A nanobody against a RelE family toxin

We start with a nanobody that lies along a helix of its target, a RelE family toxin from a type II toxin-antitoxin system of Pyxidicoccus. Every structure and outcome here is computed rather than measured.

The target: MHPGRIFISQSAEFQLKRLPEDVRLHIETHLENLAAALEQGSPEQLLARLQREDDGFVANVGAALIFFSVDANLRALTVQRLVQVDVQQGGSSR

The starting binder: EVQLVESGGGLVQPGGSLRLSCAASGSTFSVSVMAWYRQAPGKGRELVAGIARSGRTRYADSVKGRFTISRDNAKNTLYLQMNSLRPEDTAVYYCAFGTDSLTKASWYSYWGQGTLVTVSS

The two are predicted to dock like this:
């Protein structure tokens, strides 16, 4: 079973490339998990569980906020931008 | 709640091999990323390798081609095969697990106690 479509805006792609490799792995994995849920399940039920922000959605991945939109017909998500809230490396411990 | 226990560390000569294991107990339904970190004396902790639930991996440049990370989802166990070991690989190795419940994800919420690897002639 393949995950659904994940599109990444130019701004978000630039932000991702600047993150530490482990932080980026976690973010990409979360996006893969969301896309799989969107592809395999009801988009309406998934969207009802997600946190809304402005015209789209926001997800917390550690100390990073990921802003994205969902096209329920195409079963696709588009990452619009990322915001790292608290730490230089986000989520790295000890 | 997840508890992690590393094993497989020890003393090995340069060029040798070791296989590290990390066994998880407790609920692992939300585990998404597993990783090995290491910390050499007097140095900061650094990523060695990570593996996503999908099987996608990332490696530090210093270990690429020599180390292999793998996971057994049925046994909730993380492995690190370390080949062609060098003295600079000497460190305490930690396993770490991140979680993802679709509405929230956190990286490396759970850490093991560490297992010492010493590479010395």
């Amino acid at each position: 079973m393949h995950p659904g479509r994940i599109f990444i805006s130019q701004s978000a792609e630039f932000q991702l490339k600047r993150l530490p490799e482990d932080v980026r792995l976690h973010i990409e994995t979360h996006l893969e998990n969301l896309a799989a849920a969107l592809e395999q399940g009801s988009p309406e039920q998934l969207l009802a569980r997600l946190q809304r922000e402005d015209d789209g959605f926001v997800a917390n991945v550690g100390a990073a906020l990921i802003f994205f939109s969902v096209d329920a017909n195409l079963r696709a998500l588009t990452v619009q931008r990322l915001v790292q809230v608290d730490v230089q490396q986000g989520g790295s411990s000890r | 709640e997840v508890q992690l226990v590393e094993s497989g560390g020890g003393l090995v000569q340069p060029g040798g091999s070791l296989r590290l294991s990390c066994a998880a107990s407790g609920s692992t339904f939300s585990v998404s990323v597993m990783a090995w970190y290491r910390q050499a004396p007097g140095k900061g902790r650094e990523l060695v390798a990570g593996i996503a639930r999908s099987g996608r991996t990332r490696y530090a440049d210093s270990v690429k081609g020599r180390f292999t990370i793998s996971r057994d989802n049925a046994k909730n166990t993380l492995y690190l095969q370390m080949n062609s070991l060098r003295p600079e690989d000497t460190a305490v190795y930690y396993c770490a697990f991140g979680t993802d419940s679709l509405t929230k994800a956190s990286w490396y919420s759970y850490w093991g106690q560490g297992t010492l690897v010493t590479v010395s002639s």

Numbering runs sequentially along each chain, with no antibody scheme. The binder's framework meets target Glu21 and Asp22, CDR2 pairs arginines with target glutamates, and CDR3 covers target His26, His30 and Asn33. Each trial mutates the best binder so far, which we call the template.

Our first trial is Ser32→Phe, and the predicted interaction is undermined. Binder Ser32 only grazes target Thr29 and Asn33, and with phenylalanine no reliable pose emerges. There may be too little room for a ring.

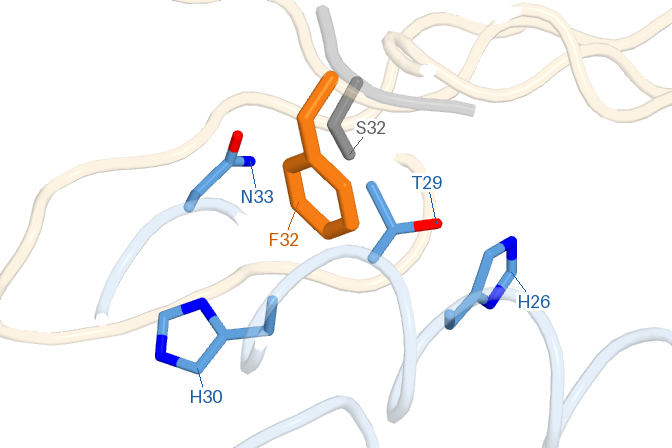
Ser32→Phe near target His26, Thr29, His30 and Asn33, with the old side chain gray, the new one orange and target residues blue. Dashes in these pictures mark polar contacts in a single prediction; the discussion ignores those that don't recur across predictions.

The Tyr108→Asn variant looks, in prediction, like a worse binder than the template. The tyrosine rests against target Asp22 and His26, and the variant cannot be placed with confidence. In this version of CDR3, the ring seems to provide support.

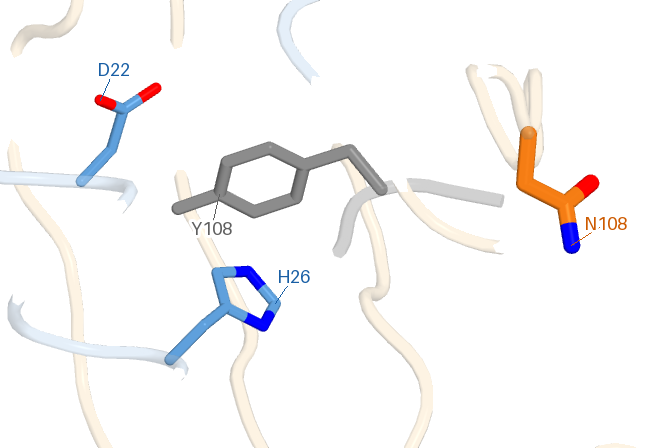
Tyr108→Asn, overlaid on the earlier pose, with target Asp22 and His26.

For Arg53→Ser, no real effect on affinity is expected. Either side chain just brushes target Asn33, which suggests the charge contributes little. Binder Trp107 loses contact with target Val61, and we keep the template.

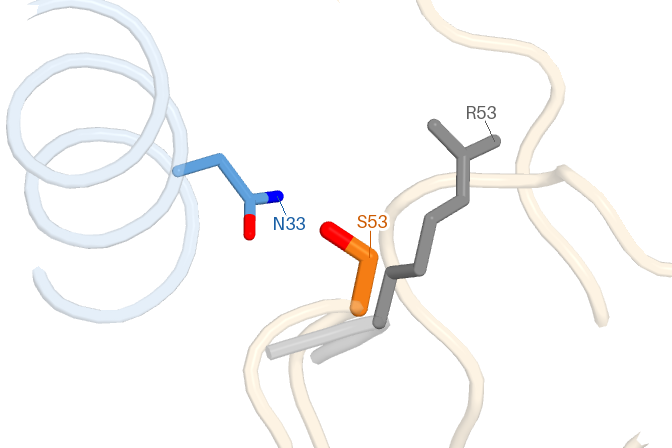
Arg53→Ser beside target Asn33, with the old binder overlaid on the new pose.

Adding Arg58→Tyr/Gly98→Pro/Ala105→Pro should make binding weaker. Binder Arg58 forms salt bridges with target Glu21 and Glu28, binder Gly98 skims target His26, and binder Ala105 makes backbone hydrogen bonds to target Asn60 and Gly62. The variant has no convincing pose. Proline restricts the backbone and lacks an amide hydrogen, so CDR3 may be distorted, though no mutation is isolated.

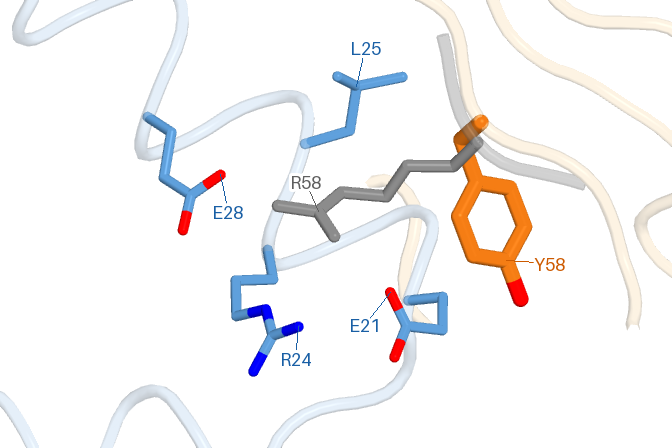
Arg58→Tyr, overlaid on the earlier pose, with target Glu21, Arg24, Leu25 and Glu28.

With Ala52→Met/Tyr59→His/Leu102→Val, the modelled interaction is reinforced, and this becomes the template. Where alanine reached only target Thr29, the long, flexible methionine also lies against Leu25, Glu28 and Glu32. The valine keeps target Asn33 and Leu34 and trades Ala37 for Leu46, while binder position 59 makes no lasting contact. The added packing plausibly outweighs hydrogen bonds lost to target Asp22 and Asn60, but the mutations share the credit.

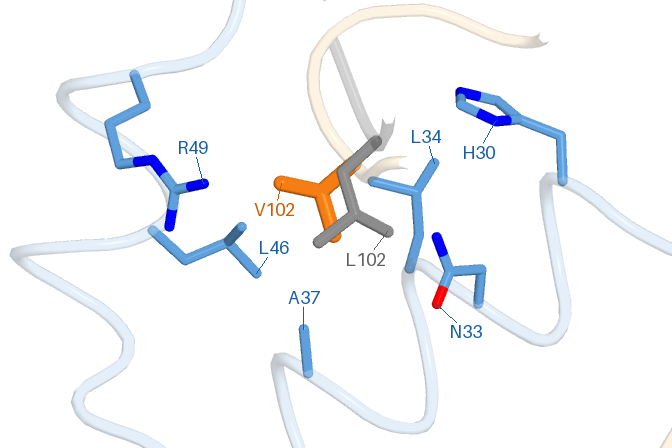
Leu102→Val among target Asn33, Leu34, Ala37 and Leu46.

The Ser32→His/Val33→Phe/Met52→His variant is predicted to bind far worse than the template. All three original residues touch target Thr29, and the valine and methionine also meet target Leu25. No dependable pose remains, perhaps because three rings crowd one patch of helix.

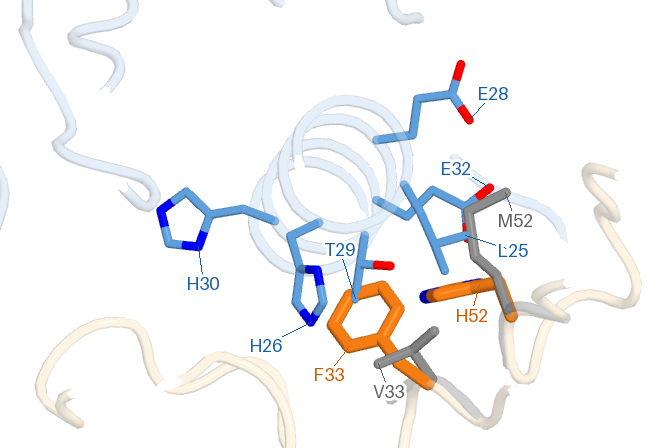
Met52→His and Val33→Phe, overlaid on the earlier pose, with target Leu25, Glu28, Thr29 and Glu32.

For Val33→Thr/Ala105→Arg/Ser106→Gln, the expected effect on affinity is strongly detrimental. In the template, the valine sits on target Leu25 and Thr29, the alanine on target His30 and Val61, and the serine just reaches target His26. The variant's placement is uncertain. A hydroxyl at a nonpolar contact, or a long charged chain replacing a methyl, could be responsible.

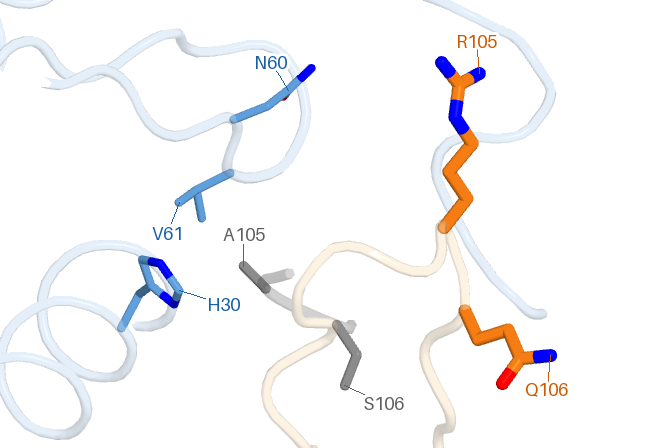
Ala105→Arg and Ser106→Gln, overlaid on the earlier pose, with target His30, Asn60 and Val61.

Adding Met52→Leu/Val102→Leu/Ala105→Arg should make binding much weaker. These mutations alter the packing at target Thr29, Leu34 and Val61 respectively, and no reliable pose is found. Binder Arg105 is shared with the previous trial, which makes it a suspect, although we have not seen it alone.

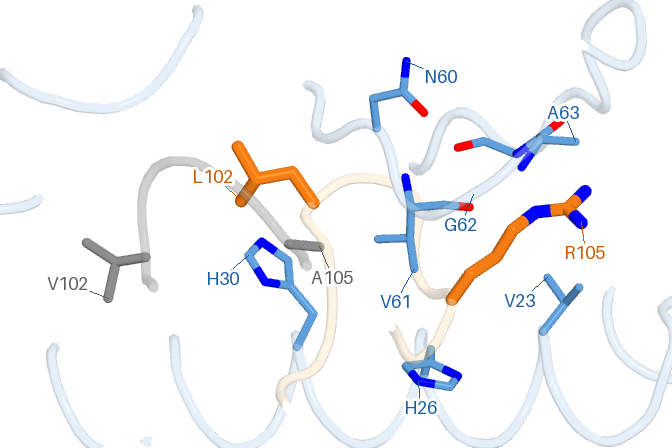
Val102→Leu and Ala105→Arg, overlaid on the earlier pose, with target His26, His30, Asn60 and Val61.

Due to Tyr108→Ser, the predicted interaction is severely undermined. Here the tyrosine leans on target His26 while its backbone hydrogen-bonds to target Ser93. Serine leaves the pose unresolved, so this template also appears to depend on the ring.

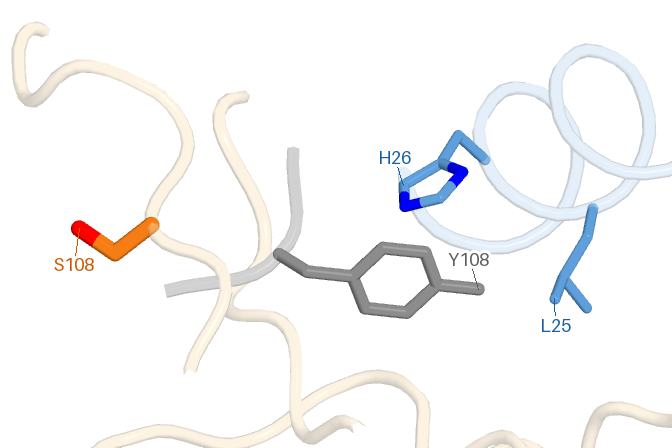
Tyr108→Ser, overlaid on the earlier pose, with target Leu25 and His26.

The Gly50→Leu/Arg58→Lys/Thr103→Ile variant is modelled as a far worse binder than the template, with no trustworthy pose. Lysine keeps the charge that faced target Glu21 and Glu28, while isoleucine removes a hydroxyl beside target Arg49. Binder Gly50 already grazes target Leu25, so a leucine there may not fit.

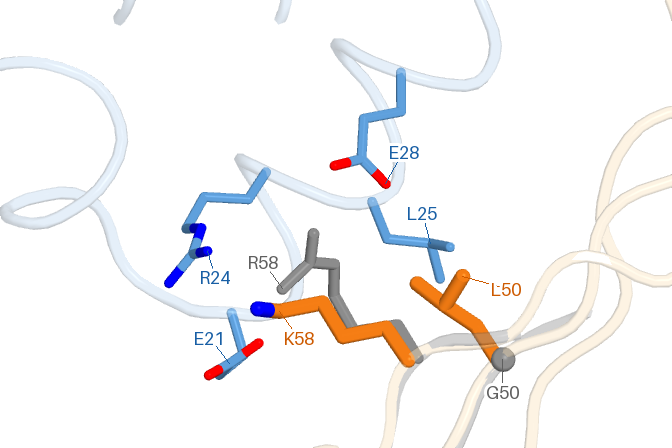
Arg58→Lys and Gly50→Leu, overlaid on the earlier pose, with target Glu21, Arg24, Leu25 and Glu28.

For Phe29→Ser/Ala105→Asn/Tyr108→Ser, the predicted effect on affinity is beneficial, and all three enter the template. Binder Ser29 and Ser108 make no steady target contact. The asparagine exchanges alanine's packing for light touches on target His30, Gln51, Ala59 and Asn60. Elsewhere, binder Ser32 and Trp107 gain hydrogen bonds to target Asn33 and His26 respectively, and binder Val102 swaps target Leu46 for His30. Notice that Tyr108→Ser was very costly alone. Its companions may let the loops settle so that the ring is dispensable.

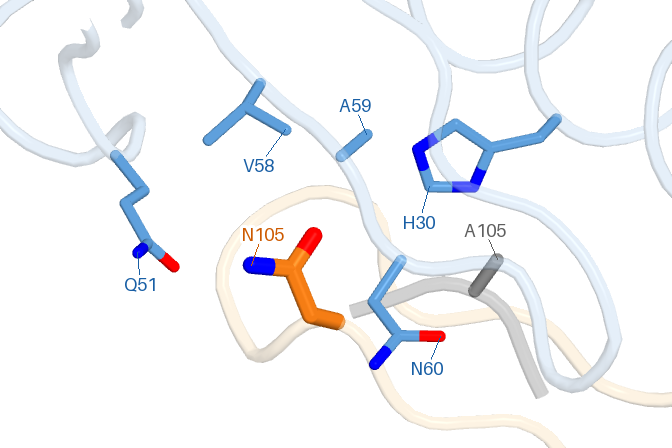
Ala105→Asn near target His30, Gln51, Ala59 and Asn60, with the old binder overlaid on the new pose.

Adding Gly50→Ile/Asp100→Ile/Ser101→Phe should make binding much weaker. Binder Asp100 hydrogen-bonds to target His30 and Asn33, which an isoleucine side chain cannot do. The other mutations add bulk where small residues skimmed target Leu25 and His30. Either lost bonds or crowding could explain why no clear pose emerges.

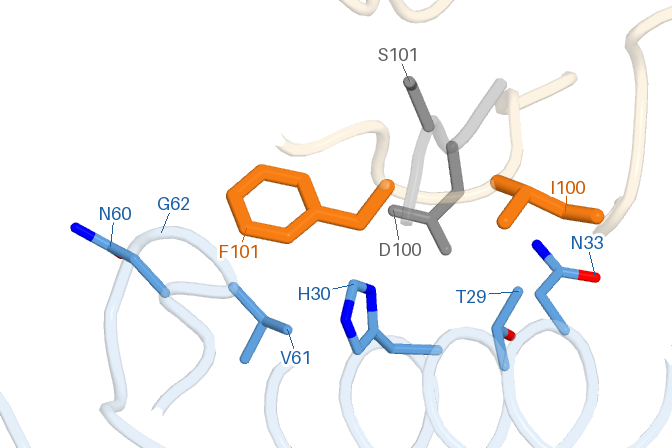
Asp100→Ile and Ser101→Phe, overlaid on the earlier pose, with target Thr29, His30 and Asn33.

With Met52→Ala/Ser54→Tyr/Val102→Leu, the computed interaction is severely undermined. The binder still docks, but alanine retains only target Thr29, giving up Glu28 and Glu32. Tyrosine replaces serine's hydrogen bond to target Glu32 with packing against Glu32, Asn33 and Ala36. Leucine loses target His30, and binder Trp107 loses its bond to target His26. Two mutations undo earlier ones, consistent with binder Met52 or Val102 being useful, though the tyrosine could also be at fault.

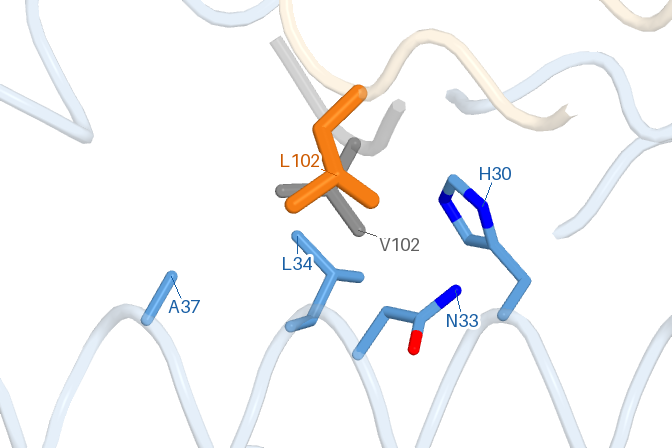
Val102→Leu with target His30, Asn33, Leu34 and Ala37.

The Arg58→Leu variant looks, in prediction, like a better binder than the template, and replaces it. Arginine made salt bridges with target Glu21 and Glu28, but also sat near the like charge of target Arg24. Leucine keeps the packing against target Arg24 and Leu25 without that repulsion. Meanwhile binder Arg56 picks up a salt bridge to target Glu28, and binder Asp61 a backbone hydrogen bond to target Glu21, although binder Trp107 loses its bond to target His26. Salt bridges can apparently be spared when neighbors take over their partners.

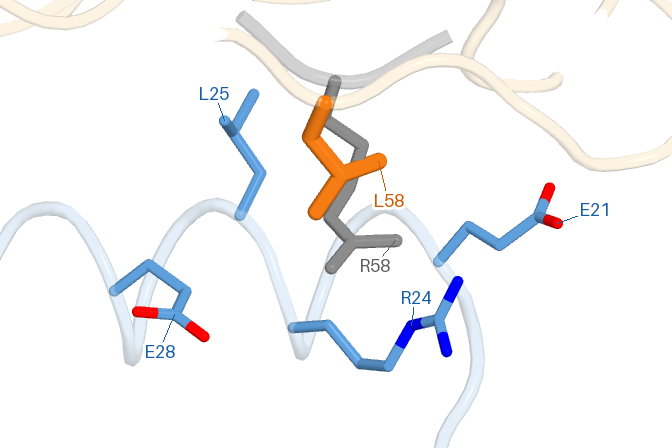
Arg58→Leu with target Glu21, Arg24, Leu25 and Glu28.

For Ser32→Phe/Ser54→Gly/Thr103→Val, the expected effect on affinity is strongly detrimental. The serines hydrogen-bond to target Asn33 and Glu32 respectively, and the threonine rests on target Arg49. All three hydroxyls disappear, and so does any credible pose. The phenylalanine, unfavorable alone earlier, probably contributes.

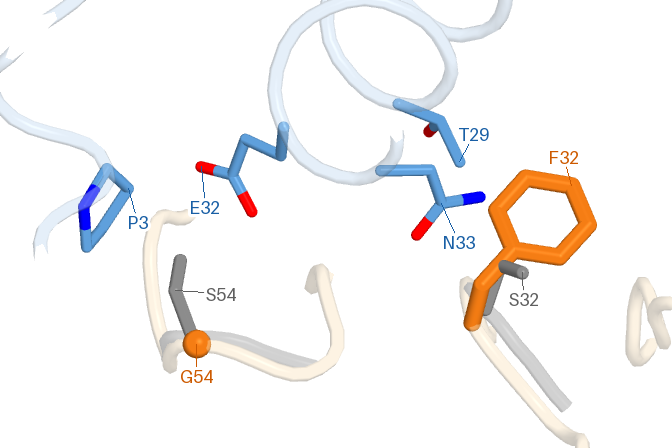
Ser32→Phe and Ser54→Gly, overlaid on the earlier pose, with target Thr29, Glu32 and Asn33.

Adding Ser32→Ile should make binding weaker. Isoleucine presses against target Thr29 and Asn33 but forfeits serine's hydrogen bond to the latter. Binder Val102 also loses target His30, while binder Trp107 regains its bond to target His26. A small polar side chain seems to suit this spot better than extra packing.

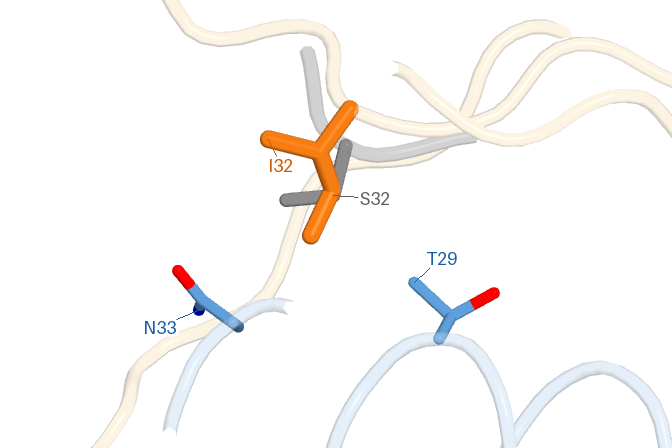
Ser32→Ile with target Thr29 and Asn33.

Due to Ala35→Ile/Arg56→Val/Asp100→Tyr, the predicted interaction is severely undermined. Valine cannot make arginine's salt bridges to target Glu28 and Glu32, tyrosine replaces the aspartate bonded to target His30 and Asn33, and isoleucine adds bulk beside target Leu25. Any of these might account for the lack of a reliable pose.

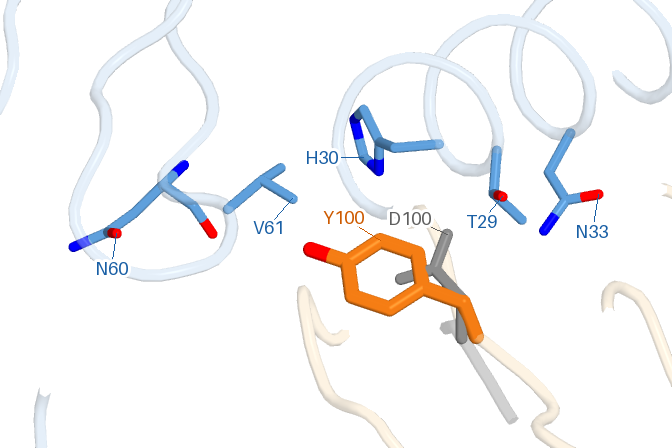
Asp100→Tyr with target Thr29, His30, Asn33, Asn60 and Val61.

Our best design therefore carries Phe29→Ser/Ala52→Met/Arg58→Leu/Tyr59→His/Leu102→Val/Ala105→Asn/Tyr108→Ser. It is predicted to bind far better than the start, with moderate confidence in its interface.

Its sequence: EVQLVESGGGLVQPGGSLRLSCAASGSTSSVSVMAWYRQAPGKGRELVAGIMRSGRTLHADSVKGRFTISRDNAKNTLYLQMNSLRPEDTAVYYCAFGTDSVTKNSWSSYWGQGTLVTVSS

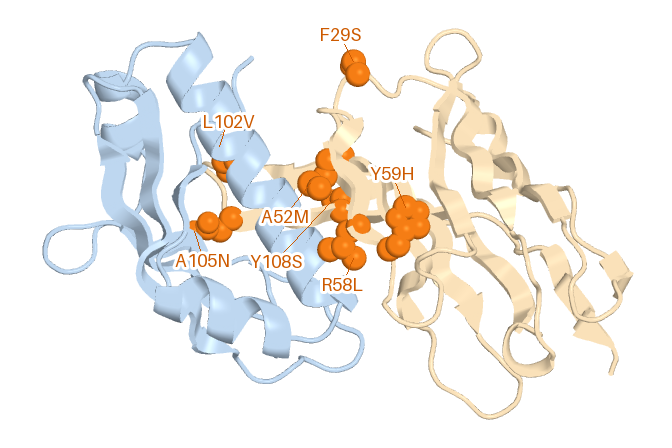
The final complex, with the target pale blue, the binder pale orange and side chains that differ from the start as orange spheres.

So what does this target want? The predictions favor nonpolar side chains along its helix: binder Val33, Leu47 and Leu58 around target Leu25, binder Met52 and Trp107 on target Thr29, and binder Val102 against target Leu34. They also favor polar partners alongside: binder Arg56 for target Glu28 and Glu32, binder Ser54 for target Glu32, binder Ser32 for target Asn33, and binder Asp100 for target His30 and Asn33. Of these, only binder Ser32 and Leu58 are supported by single mutations. The rest we infer from contacts and combined mutations.

The predictions disfavor bulk at binder position 32 and, less certainly, bulk at 50, hydrophobic residues at 100, and arginine or proline at 105. They also discourage removing binder Tyr108 by itself, since its loss is tolerated here only together with other changes in the loops.